Q: The target is an archaeal hydrogenase maturation protease: MTLLVLGLGNDLLGDDGIGLLAAASLEGHLGSRVEIARSGRSGLYLVEELEGYDDAIILDSVLGEQPGRVRELPAAALRPLGPSAHYAGLPEALALARSAGLRVPGRLRIFAVEIGVVQTIGSTPSLAVRSAVDGLVALVKETASAWGYLPTREAIHA

The starting design is a 74-residue minibinder: SEKGISKEEFIRIALKYYMAANKFTDPEESRDFFEKLYDRASPEQLMAVIELGKEILREYEEEMRRRGLLRYFN

In silico complex, binder last:
């Protein structure tokens, strides 16, 4: 089994690069069964990025009122009329791809950091947004452990 | 054709159902996605995609009716 941790964003657009930064911080820290990747693609084109993995975690940004707040974007929130329209149709697309014989993740979680609408071209993520990296990393490690890719939290403290 | 439906016809039908049900919203992305499925799927899998699209649209229309929004789709 192989897990993909996929950071999304555009590192030329300030806080929109936070998913890429968080993925970079995980490089080399999760073992050989976990691949870390980064991409600027979105929407249904993500199916190609996800092909070949049994499970996936996406790290991204989302427009919100509290820059730096970490959220999970559940499947129900990935509707065109919901707050996560950016990912509209992705759960359905993965199910269709699997039924068509493609190897795609059976489990997918999306963790996003809230960012503001105003972003400076060429800037790096703000301090408020960068401060979310530890929270994202914790969620990735908790998920990877729950899915059997890492030791459990209890095993670490025993 | 060997798949029982042409690529163009499959894509047209799939776009009709999945976009009408608001599952997919970008026409170019959706067309590319269904083209990839067509290239890899058996005839039976292609028909399953079409039948699933019909069911998804039916469920979407029922939800809109419950919410009082169906008049926007007639």

How does it sit?

A: Every structure here is computed, and so is every effect on binding; none is measured. Binder F24, F33, F34 and L37 cover a hydrophobic patch formed by target L44, V47, A93, L96, A97 and A100. Around it, binder E29 and D32 hydrogen-bond to the target's L44 backbone and Y45 respectively, while binder K23 and R40 form salt bridges with target E92 and E51. The best design so far is the reference for each round.

Q: Is the binder predicted to be weaker or stronger with T25V/F33P?

A: Much weaker, with no reliable pose. In the reference, loop residue T25 touches target P80, and F33 lies against target L44, V47, A93 and L96. Proline removes that aromatic ring and probably distorts helix 3, though T25V may contribute.

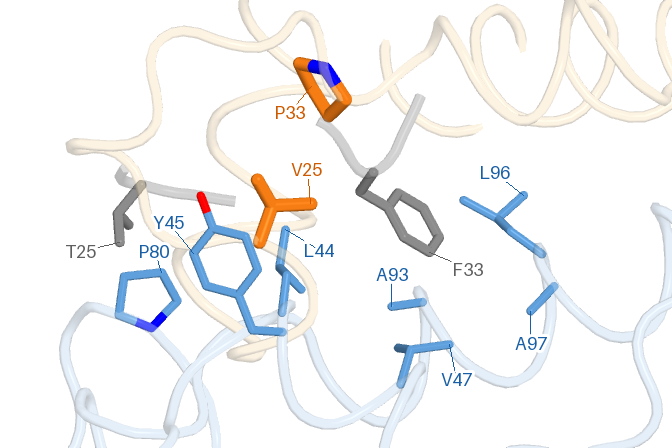
F33P and T25V overlaid on the earlier pose near target L44, V47, P80 and L96, with old side chains gray, new ones orange and target residues blue. These views use one predicted model apiece and draw its polar contacts as dashes; the text counts only contacts that most of the models share.

Q: Is L37F/R40G expected to let the binder engage the target more strongly?

A: No, less strongly, and its placement becomes uncertain. Both sit in helix 3, where L37 fits against target L96, A97 and A100, and R40 pairs with target E51. Phenylalanine may fit poorly, while glycine gives up the salt bridge.

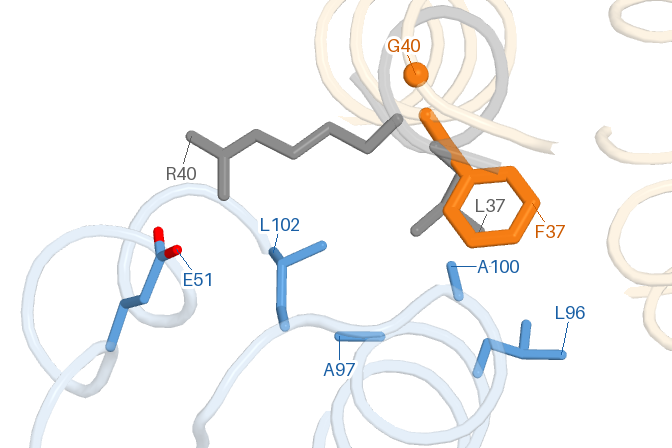
L37F and R40G overlaid on the earlier pose beside target E51, L96, A97 and A100.

Q: Is it a worse binder than the reference after F24Y/F33V?

A: Yes, it is predicted to bind far worse, without a dependable pose. F24, in helix 2, shares target L44, A93 and L96 with F33. Tyrosine brings a hydroxyl to this greasy surface and valine has less reach, so either could spoil the fit.

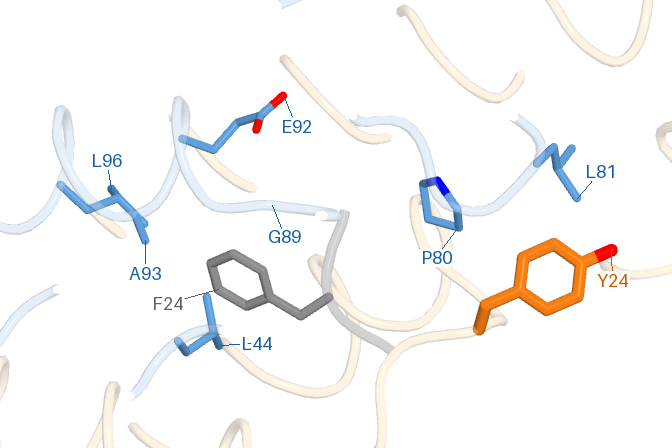
F24Y overlaid on the earlier pose near target L44, G89, A93 and L96.

Q: Is E29D/Q45M predicted to improve on the reference?

A: No, it is a large step backward, and no clear pose emerges. Binder E29 and Q45, in helices 3 and 4, hydrogen-bond to the backbones of target L44 and S99 respectively. Aspartate may fall short, and methionine's side chain cannot replace glutamine's bond.

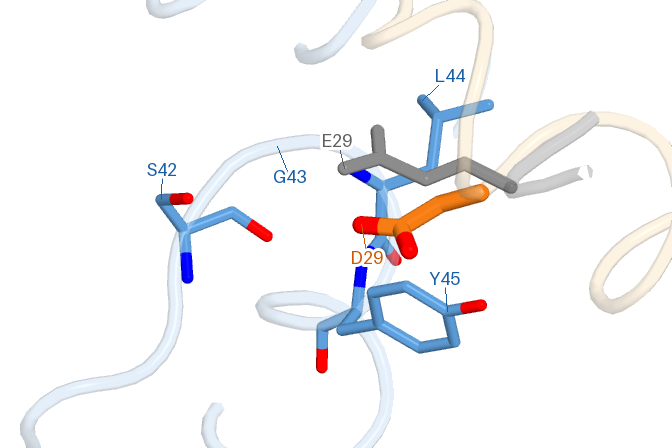
E29D overlaid on the earlier pose beside target G43, L44 and Y45.

Q: Does the modelled binder bind better with F24R/S30I?

A: No, much worse, and it cannot be placed reliably. Arginine puts a charge where F24 meets hydrophobic target residues, a plausible cost. S30 only grazes target L44, but the bulkier isoleucine could crowd it.

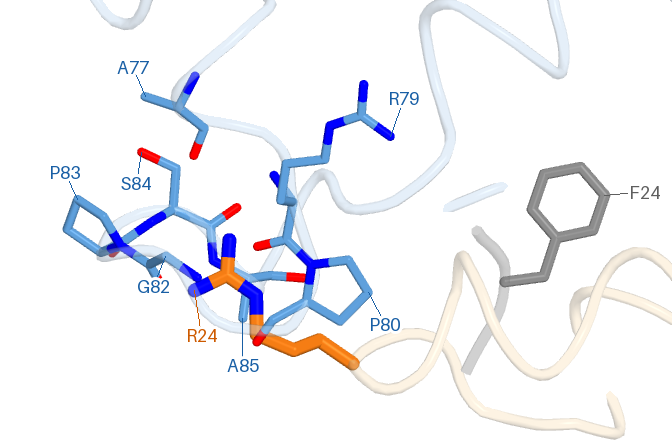
F24R overlaid on the earlier pose near target R79, P80 and A85.

Q: Does R31E/L70P compromise predicted recognition of the target?

A: No, recognition improves greatly, and this becomes the reference. Neither position, in helix 3 and a loop respectively, holds a steady target contact before or after. Elsewhere, binder Y18 gains contact with target L44 and a hydrogen bond to the G89 backbone, and F33 reaches target A97. Binder K23 loses target E92, and F24 leaves target L44. The benefit seems indirect and cannot be assigned to either mutation.

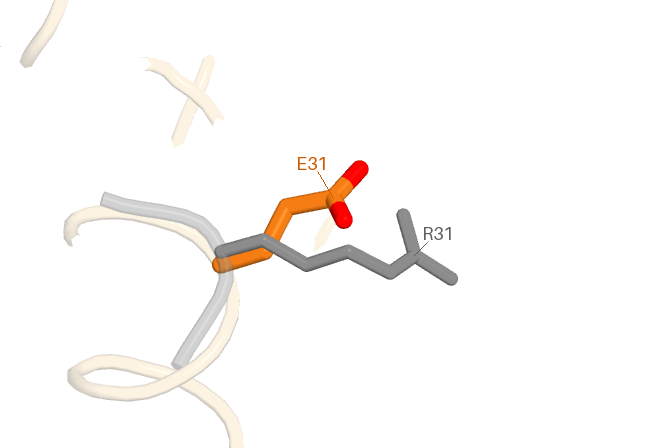
R31E, with no target residue close enough to draw.

Q: Weaker or stronger in the predictions: I50G/E61R?

A: Far weaker, with no trustworthy pose. Neither helix 4 position steadily touches the target in the reference, so contacts offer no explanation. Glycine might destabilize the helix or its packing within the binder.

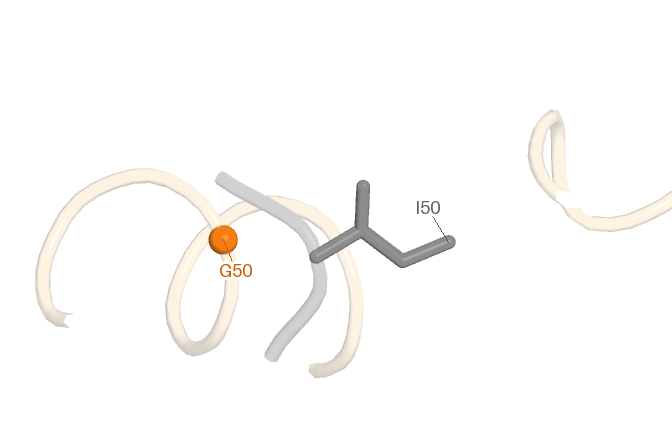
I50G, with no target residue near enough to show.

Q: Is K36H/Q45M expected to make the binder engage more strongly?

A: No, much less strongly. In helix 3, histidine trades K36's salt bridge to target E51 for hydrogen bonds to target E48 and E51. Methionine touches target A100, as Q45 does. The pose shifts, undoing the contacts that binder Y18 and F33 recently gained. A mostly neutral histidine may suit this acidic edge less well, but Q45M remains a suspect too.

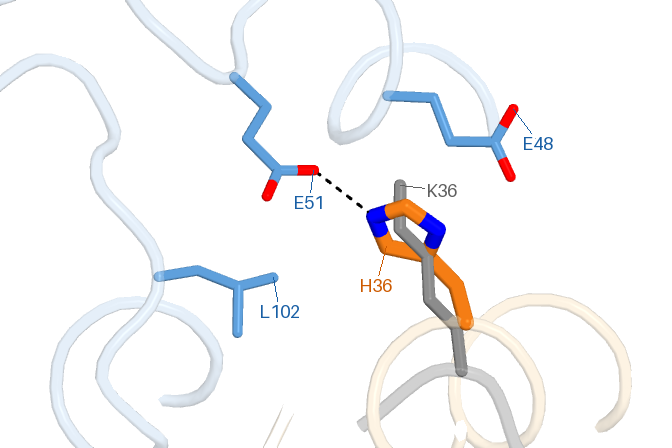
K36H beside target E48, E51 and L102.

Q: Is the binder predicted to be worse than the reference after Y18L/K54E?

A: No, it binds better, and both mutations carry forward. At loop position 18, leucine gives up tyrosine's hydrogen bond to target G89, keeps L44 and L96, and adds A93. Binder E29 gains packing against target G43 and L44, while F33 loses target L96 and K36 loses target E48. Leucine plausibly suits the hydrophobic patch, although K54E, without steady target contact in helix 4, could also help.

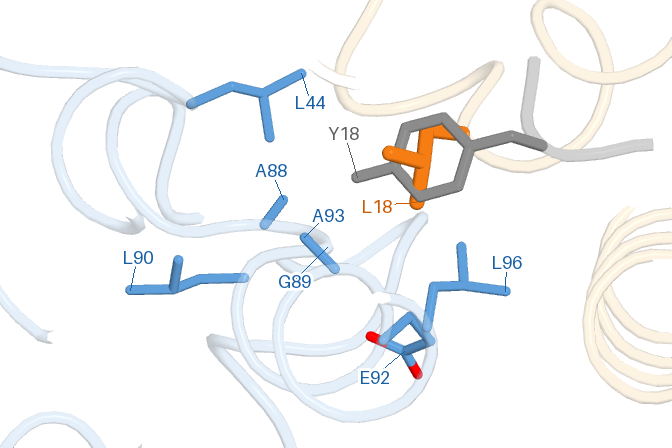
Y18L among target L44, G89, A93 and L96.

Q: Would D32E/E59S be a predicted improvement on the reference?

A: No, a large step backward. In helix 3, glutamate keeps D32's hydrogen bond to target Y45. In helix 4, serine loses only E59's marginal contact with target R79. These small changes do not account for the drop.

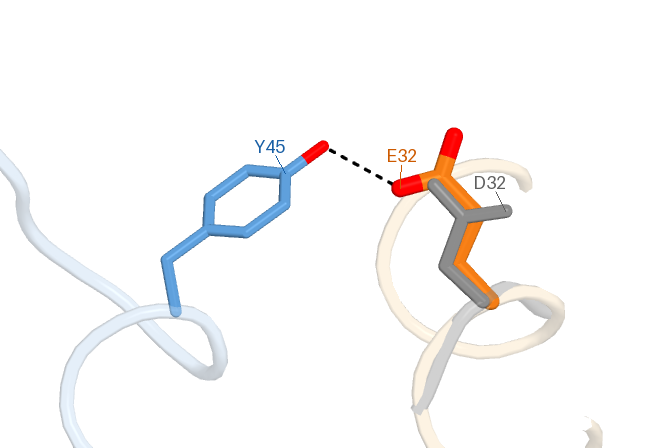
D32E beside target Y45.

Q: Does the binder bind better with L15I/E61R, as modelled?

A: Yes, better, making this the new reference. The positions, in helices 1 and 4, have no steady target contact in either design, but binder Y60 now rests on target P80, perhaps through a small adjustment of the fold. E61R is tolerated here, which points toward I50G as the earlier problem.

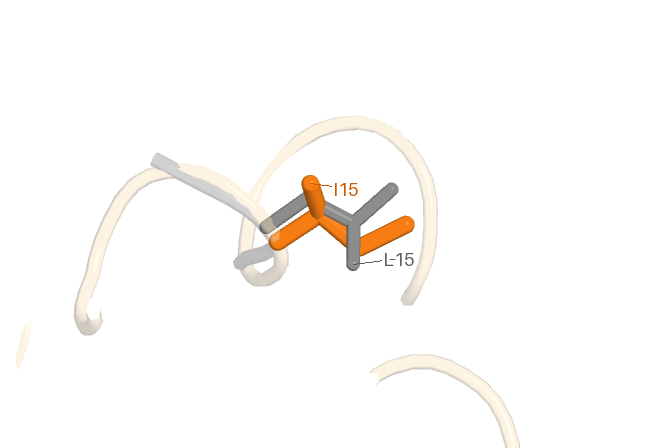
L15I, with no target residue close enough to appear.

Q: Is F33Q/I56F predicted to compromise recognition?

A: Yes, severely, leaving no reliable pose. F33 covers target L44, V47 and A93, and I56, in helix 4, meets target E92 and L96. Like proline and valine, glutamine lacks the broad nonpolar ring that position 33 seems to need, though I56F may also cause crowding.

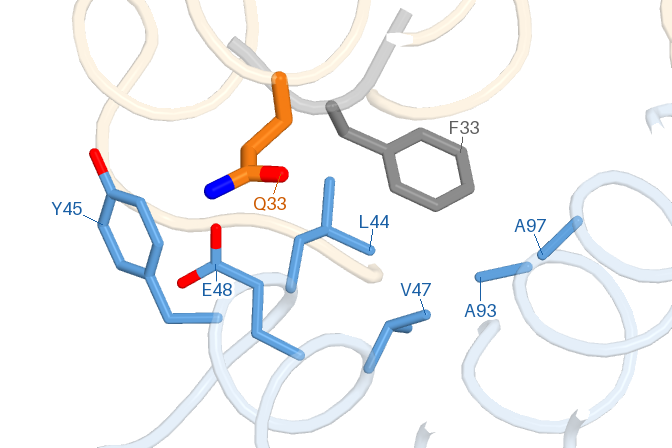
F33Q overlaid on the earlier pose near target L44, V47 and A93.

Q: Weaker or stronger, by prediction, with L18W/L37A?

A: Much weaker, and the pose is unresolved. Tryptophan may be too large where L18 nestles against target L44, E92, A93 and L96. Alanine would leave a gap over target L96, A97 and A100. With both larger and smaller replacements faring poorly, position 37 may need leucine's shape, although neither comes alone.

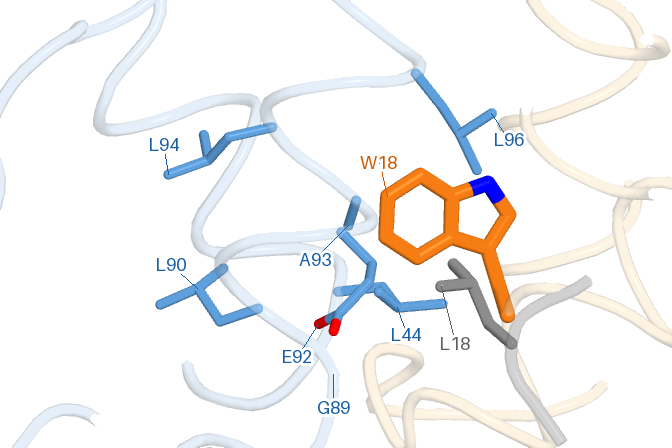
L18W overlaid on the earlier pose among target L44, E92, A93 and L96.

Q: Should F24Q/A48I let the modelled binder engage more strongly?

A: No, far less strongly, with no convincing placement. F24 now rests on target A85, and binder A48, in helix 4, just brushes target S99. Glutamine, like tyrosine and arginine, makes position 24 more polar, which may be the shared cost, but isoleucine's added bulk could matter too.

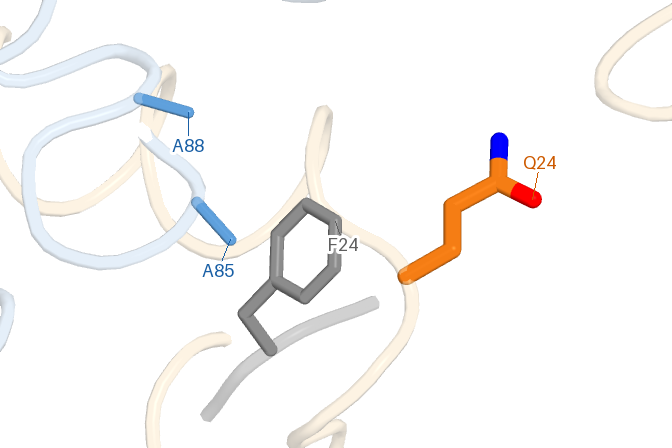
F24Q overlaid on the earlier pose beside target A85 and A88.

Q: Is it a worse binder than the reference after K36P/R40Y?

A: Yes, it is predicted to bind far worse, and no firm pose remains. Binder K36 and R40 both form salt bridges with target E51. These mutations remove both charges, and proline probably disrupts helix 3 as well.

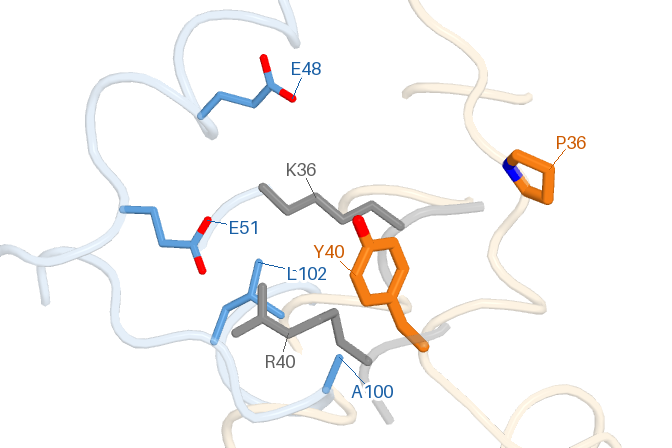
R40Y and K36P overlaid on the earlier pose near target E48, E51 and L102.

Q: Is G53F/R67L predicted to be an improvement on the reference?

A: No, a step backward. In helix 4, phenylalanine packs against target L96, which G53 hardly reaches, while leucine loses R67's packing and backbone hydrogen bond at target L81. Binder K23 regains target E92 and F33 regains L96, but L18 loses target L44, E92 and A93. The new ring may displace neighbors as it adds its own contact.

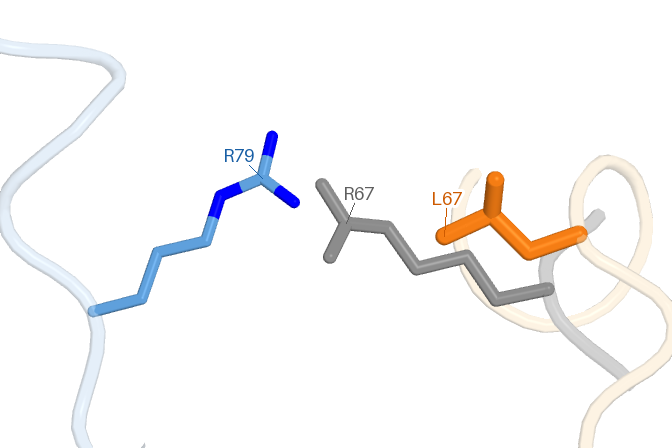
R67L near target R79, with the old binder overlaid on the new pose.

Q: Does the binder bind better with E63Q/R67Q in the predictions?

A: No, about the same, so the reference stays. Both helix 4 positions lose contact with target L81, and binder L18 again loses target L44, E92 and A93. Binder K23 regains its salt bridge to target E92 and F24 returns to target L44, perhaps compensating. R67's contacts therefore look dispensable, casting suspicion on G53F in the previous round without proving it responsible.

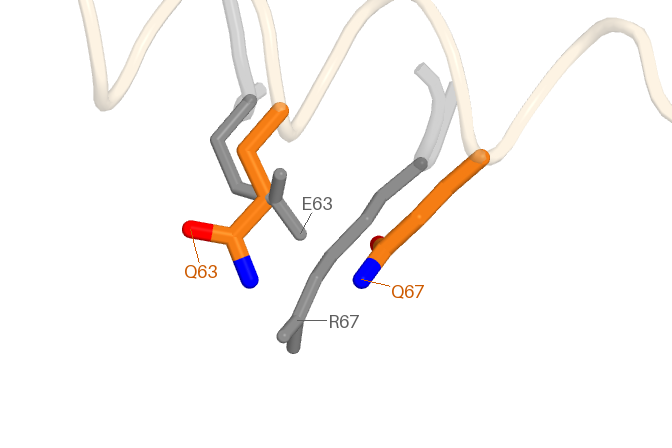
R67Q and E63Q, with the old binder overlaid on the new pose and no target residue close enough to draw.

Q: Does Y17F/L52F compromise modelled recognition?

A: Yes, greatly, and the pose becomes uncertain. Y17, in helix 1, only skims target L96, while L52, in helix 4, fits against target A95 and L96. A ring at 52 may be too bulky, though losing Y17's hydroxyl could also matter.

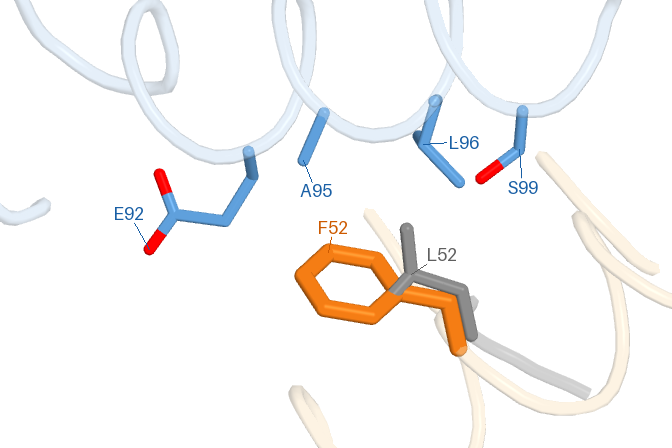
L52F beside target E92, A95, L96 and S99.

Q: Which design is best overall?

A: The one carrying L15I/Y18L/R31E/K54E/E61R/L70P, predicted to bind far better than the start, with a confidently modelled interface: SEKGISKEEFIRIAIKYLMAANKFTDPEESEDFFEKLYDRASPEQLMAVIELGEEILREYREEMRRRGLPRYFN

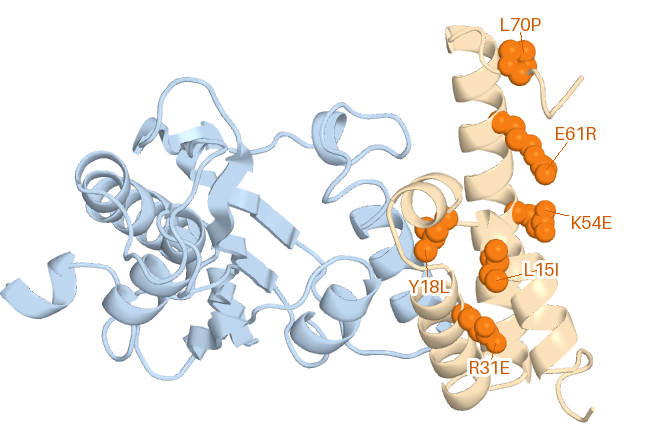
The final complex, with the target pale blue, the binder pale orange and side chains that differ from the start as orange spheres.

Q: What does this target want from a binder?

A: The predictions favor close-fitting hydrophobic side chains over target L44, V47, A93, L96 and A100: phenylalanine at binder 33 and leucine at 18, 37 and 52, supported by F34 and I56, with F24 nearby on target A85. At the rim, they favor binder E29 and D32 hydrogen-bonding around target L44 and Y45, and positive K36 and R40 facing target E51. Binder Y60 adds packing on target P80, while the contacts of E63 and R67 with target L81 appear optional.

They disfavor more polar residues at binder 24 and 33, larger rings in place of the interface leucines, proline within helix 3, and glycine at 40 or 50. Positions without target contact deserve attention too, since every improving round changes at least one. Because all mutations come in pairs, each single-position preference remains an inference.